Q: The target is replication-associated recombination protein A from unclassified Deltaproteobacteria.

Target sequence: MRAGDVEASIYWLGRMLEAGEDRLFVLRRMIRIASEDVGMADPNALRMAVSAKEAFTFVGSPEGEIALYETAIYLACAPKSNAVYLAEKRVQKLIQTTGSPGVPLYLRNAPTRLMREIGYGEGYIYAHDDPDGALSLDYMPEGLPRTELYRPGIAGVEKRIREILDARRKAKRTGSGTYRKTPKQ

Starting binder: DEQARLRERRVLRLVIDSKREGYELSPAGAEALRMLARALLPGAVYDPEDLDDDDEELERFAR

Structure prediction before any mutation:
């Protein structure tokens, strides 16, 4: 029973529907699995599950129930990653342990101060004015530990995301919120 | 196997959350949801650290 993933998935879906469970409740579970357990390994899983909810809502029982089966087959075959779920938990934990520090001053007030008080130059960088510099900006509150909140897995398309993100994190290893890396001597 | 155990905790969470969402699963529906989740989740890798918070809530619901 637990050995077959596609066959067992559609069978036990059928058992839930036979038990009379609310099809929208079943779809809520599928949407949660698509985002929490498939995640960025296959971002289309969430699109499939949400589209199935829309299709079922429009078509109704019994004909709309095939969208649930289509989604179950997709989820059963999808590569899996809970990296987004873990990222959410890490964010919540970080907030609980460090409080809620404000937006960095150079991001929060510079445009407003520029318009009202000609306060341009307090470190605010508008991406349009320095496109390369904006890519190196640190948008995290000052004083927080540098933490990799999102740690991509290796399944599905998330492997490519991991390669890109690892390269970017290696390039940003300065420890401060400077807008450009200082050239090494 | 620790990953199998962690996967089972995820399965239980999917069932138990129905109460927090105000939806009452039938006993047959709860069994089927557990089996559906078990069939859908193979290949997932879980971090033991994050499931510690879930353990506390699961213990309250298990009473």

A: All structures and binding effects discussed here are predicted, not measured.

Q: How does the binder fare with L40I/P42A?

A: It ranks better and becomes the running best. In helix 2, branched I40 trades packing on target A72 and A76 for I33, keeps L75, and adds a backbone hydrogen bond to S9. Loop position 42 only grazes the target either way, though removing proline may free the backbone. Neither swap can be credited alone.

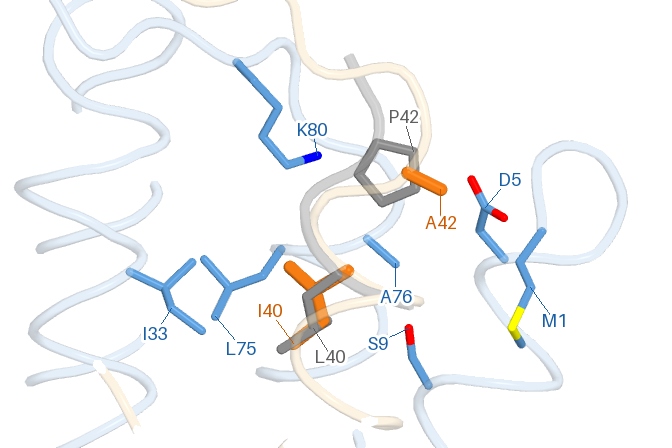
L40I/P42A near target S9, I33 and L75, with old side chains gray, new ones orange and target residues blue. These views use one predicted model apiece and draw its polar contacts as dashes; some don't hold up in repeat predictions, and the text doesn't count them.

Q: What about Y23W/L25M/D50K/D52F?

A: That ranks far worse, with no reliable placement on the target. Binder loop residues Y23 and L25 normally cover target E21 and F25, and tryptophan lacks the hydroxyl that probably bonds to E21. Helix 3 also loses two acids, so the cause is uncertain.

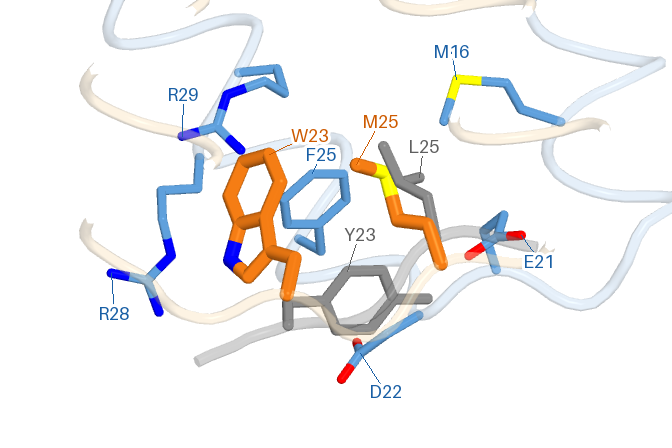
Y23W/L25M laid onto the earlier pose, near target E21, D22 and F25.

Q: And L25K/A32M/L33I/L36Y?

A: This also ranks far worse, and its binding mode is unresolved. In the running best, helix 2 residues A32, L33 and L36 meet a greasy patch including target W12, L13 and M16. Bulkier or differently branched side chains may crowd it, while lysine puts charge beside target F25.

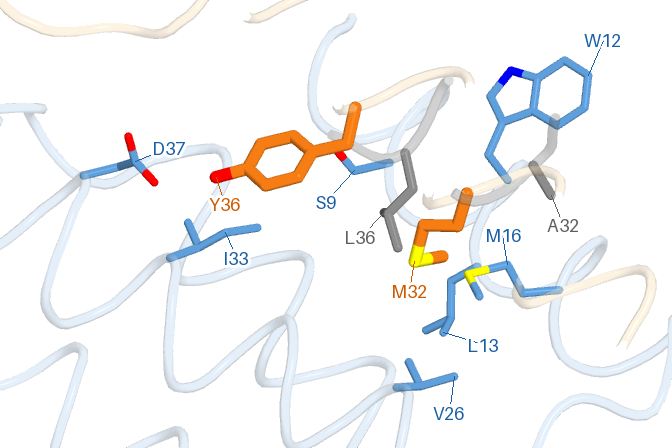
L36Y/A32M laid onto the earlier pose, near target W12, L13 and M16.

Q: What does L25P/G43Y/Y46I/F61Y do?

A: The design ranks far worse. Binder P25 keeps target F25, but both it and Y23 stop packing on target E21. Isoleucine cannot reproduce the hydrogen bond from loop residue Y46 to target D37. Binder Y43 gains target R2, apparently too little compensation, and Y61 in helix 4 makes no lasting contact.

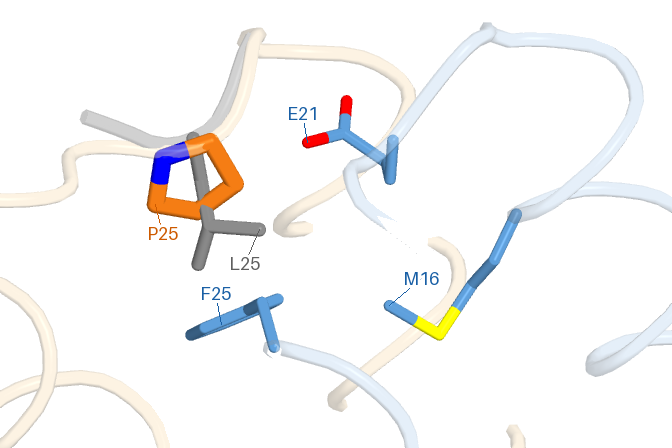
L25P beside target M16, E21 and F25.

Q: How about S18V/I40W/Y46W/D47E?

A: It ranks worse, although binder V18 in helix 1 adds target R29 and W40 reaches target M30. The loop gives up hydrogen bonds to target D37 and N82 and a salt bridge to R90, suggesting that extra packing does not replace these polar links.

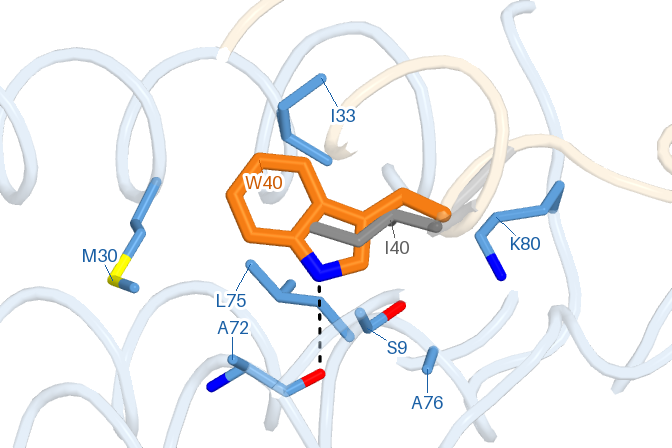
I40W among target M30, I33, A72 and L75.

Q: What happens with Y23N/A39F/A44E/D47L?

A: It ranks far worse, yielding no trustworthy complex. Binder A39 in helix 2 sits against target A8 and S9, where phenylalanine may not fit. The swaps also remove the ring that lies on target F25 and an acid that pairs with R90, so several causes are plausible.

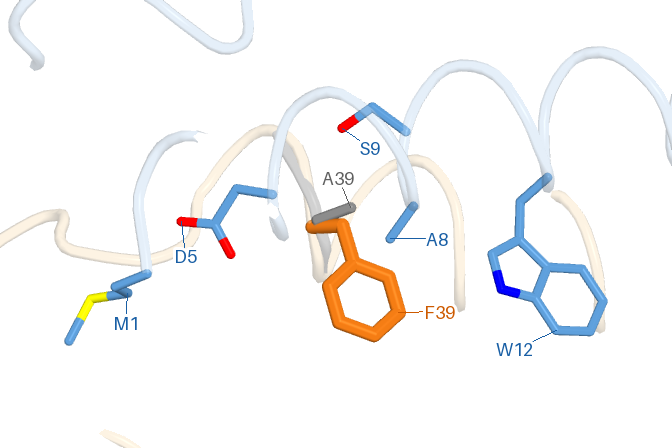
A39F laid onto the earlier pose, near target A8, S9 and W12.

Q: And S18A/I40L/A42R/E49D?

A: The ranking is about unchanged, so the running best stays. Binder A18 still meets target F25, and L40 returns to target A72 and A76. Binder R42 pairs with target D5 but approaches the like-charged R2, while D49 keeps target R151 and loses R90. Gains and losses may cancel.

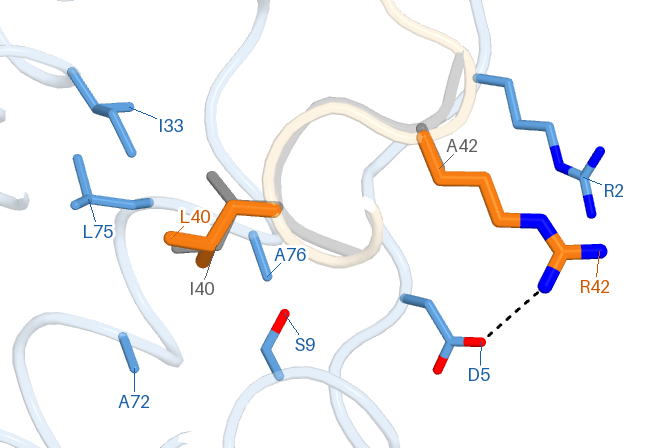
I40L/A42R near target R2, D5, A72 and A76.

Q: Where does L25P/V45D/Y46I/D50A land?

A: It ranks worse. As in round 4, binder P25 and Y23 lose packing on target E21, and I46 loses the bond to target D37. Binder D45 has no stable partner, and A50 shifts from target L86 to Y85. The repeated swaps are suspects, but neither is isolated.

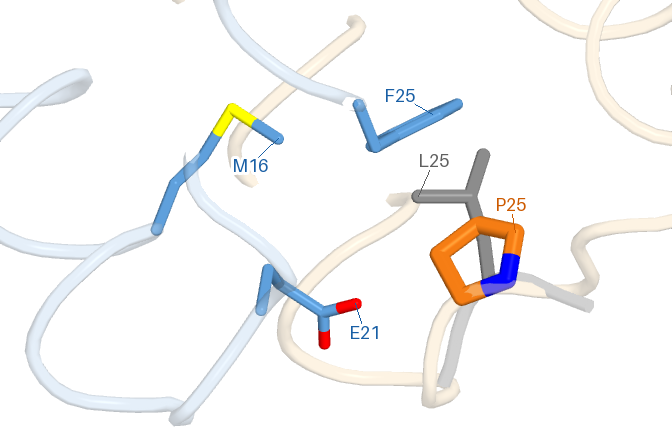
L25P with target M16, E21 and F25.

Q: What comes of L36F/D50E?

A: It ranks about level and is not kept. Binder F36 retains leucine's contacts with target S9, W12 and L13 and adds M16, M30 and A72, so the hydrophobic pocket seems to accept a ring. Binder E50 loosens its contact with target L86, possibly offsetting a gain.

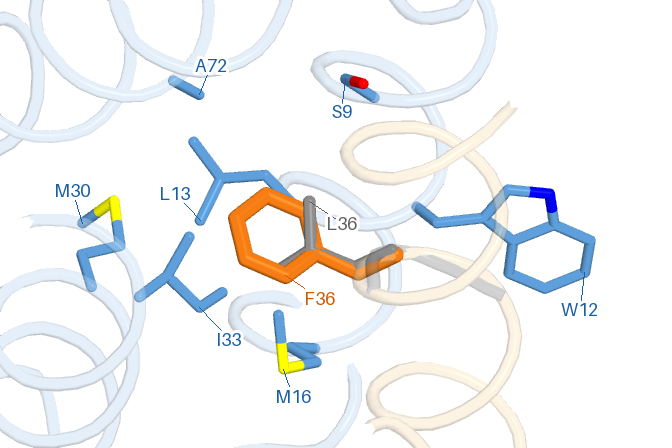
L36F among target W12, L13, M16 and M30.

Q: How does R13I/L14Q/S18Y/L25V compare?

A: Far worse than the running best. In helix 1, L14 packs on target I33, R29 and R32, probably using the arginines' hydrocarbon stems, and polar glutamine loses that packing. Binder I13 has no lasting contact. Binder Y18 and V25 keep target F25, but V25 and Y23 let go of target E21.

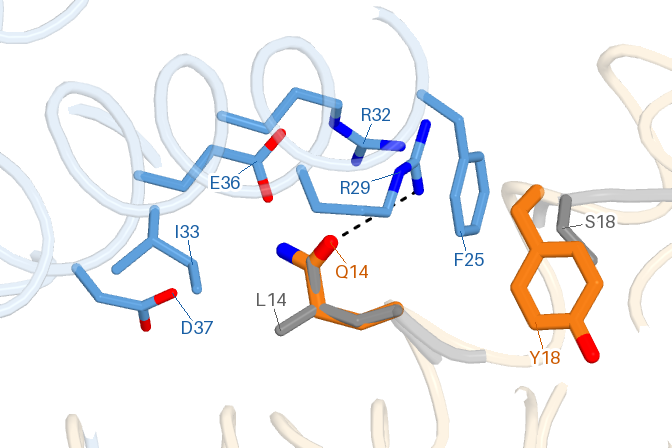
L14Q/S18Y near target F25, R29, R32 and I33.

Q: What about L36F/A42K/D50A/F61Y?

A: This ranks better, and all four swaps join the running best. Binder F36 again reaches target M16, M30 and A72, and L14 regains a backbone hydrogen bond to target R29. Binder K42 and A50 only brush the target, and Y61 has no steady partner. Since F36 also appears in the level round 9, the contacts do not settle what brings the gain.

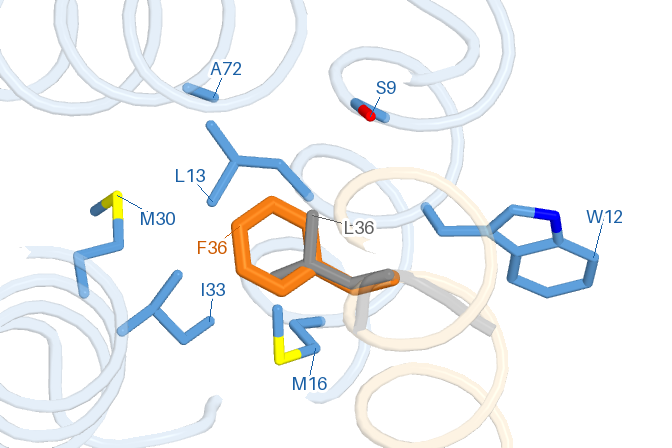
L36F surrounded by target W12, M16, M30 and A72.

Q: From there, what does A28R/A39V/A44F/Y46W do?

A: It ranks worse. Binder V39 loses alanine's backbone hydrogen bond with target D5, and nearby F36 and I40 lose target W12 and I33 respectively, as though added bulk nudges helix 2. Binder W46 drops the bond to target D37. Binder F44 gains packing, while R28 stays peripheral.

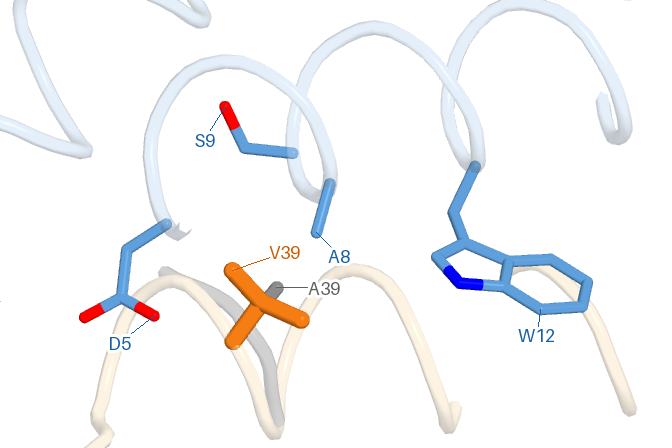
A39V beside target D5, A8 and S9.

Q: And L25P/A50E?

A: The pair ranks worse. Binder positions 23 and 25 again lose packing on target E21, now with Y46 intact, which strengthens the case against proline. Binder E50 also loses alanine's light contact with target N82 and L86, so it may contribute.

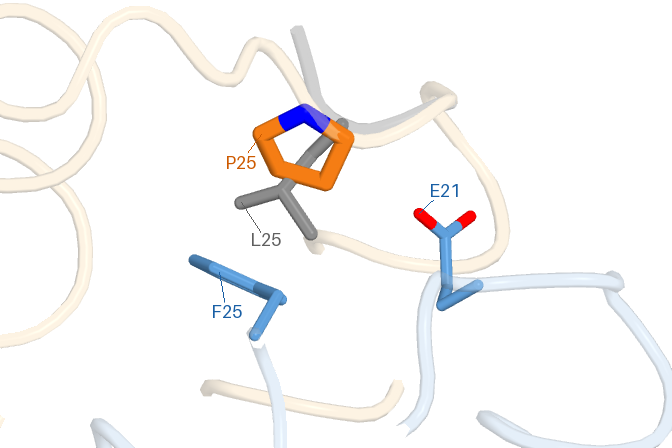
L25P next to target E21 and F25.

Q: How does G29K/F36M/A39S/Y46N turn out?

A: It ranks far worse. Flexible M36 keeps only target L13 and M16 from the ring's pocket. Binder S39 loses the backbone bond to target D5, and the shorter N46 misses target D37. New packing from K29 in helix 2 onto target E21 apparently cannot compensate.

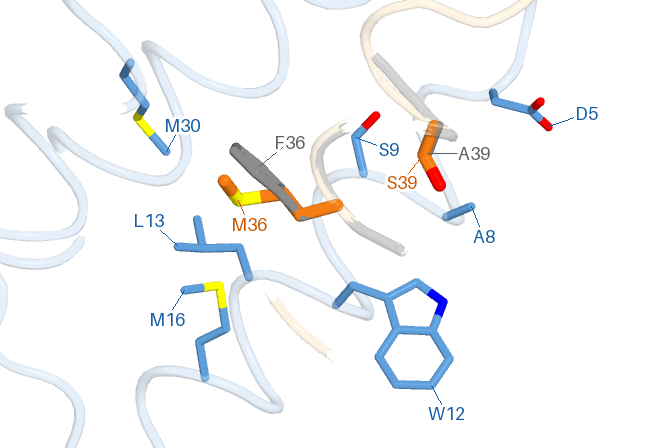
F36M/A39S near target D5, S9, L13 and M16.

Q: What is the effect of E21L/A39K/I40F/A44W?

A: The variant ranks far worse, and no dependable pose emerges. Leucine cannot form the salt bridge from binder E21 in helix 1 to target R29. Larger side chains at binder positions 39, 40 and 44 may also overfill the space around target S9, I33 and K80.

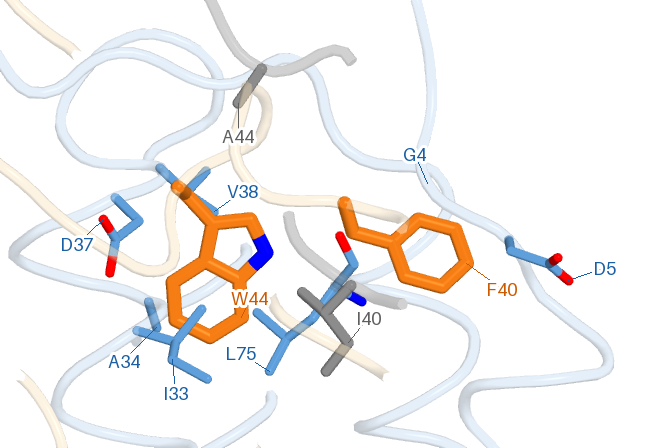
I40F/A44W laid onto the earlier pose, near target I33, D37 and L75.

Q: And L14Q/E21D/G29Y/Y46M?

A: This one ranks far worse too. Binder Q14 again gives up packing on target R29, R32 and I33, and M46 loses the bond to target D37. Binder D21 preserves the salt bridge to target R29 and Y29 gains packing on target M16 and E21, making those swaps less obvious culprits.

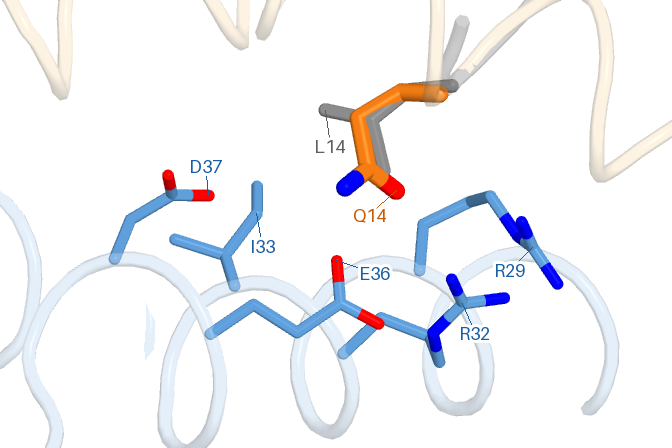
L14Q near target R29, R32 and I33.

Q: Which design is best overall?

A: The one from round 11, carrying L36F/L40I/P42K/D50A/F61Y relative to the start. It ranks better than the starting binder, and its interface is predicted with confidence.

Final binder: DEQARLRERRVLRLVIDSKREGYELSPAGAEALRMFARAILKGAVYDPEALDDDDEELERYAR

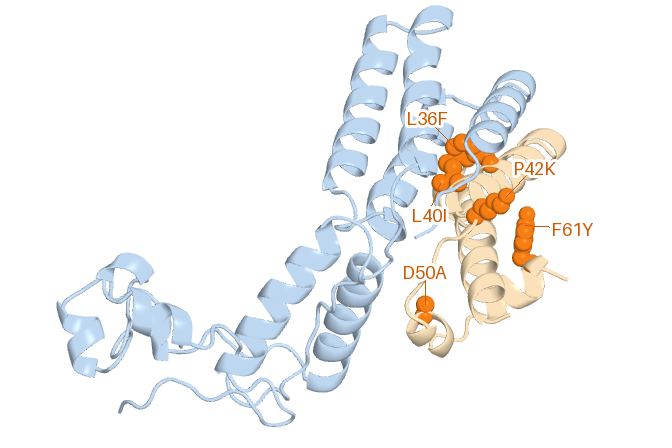
The final complex, with the target pale blue, the binder pale orange and side chains that differ from the start as orange spheres.

Q: What does this target want from a binder?

A: The predictions favor a hydrophobic face on helix 2: L33 and M35 against target M16 and W12 respectively, phenylalanine or leucine at 36, isoleucine or leucine at 40, and small alanines at 32 and 39. Helix 1 adds L14 against target I33, and loop residues Y23 and L25 cover target E21 and F25.

Around that core they favor polar partners: binder R10 for target E36 and D37, binder D17 and E21 for target R32 and R29, binder Y46 for target D37, and binder D47, E49 and D53 for target R90 and K89.

They disfavor designs with proline at 25, glutamine at 14, larger residues at 39, aromatics at 40 or a replacement for Y46. Because every round combines swaps, these preferences are inferences from the overall pattern.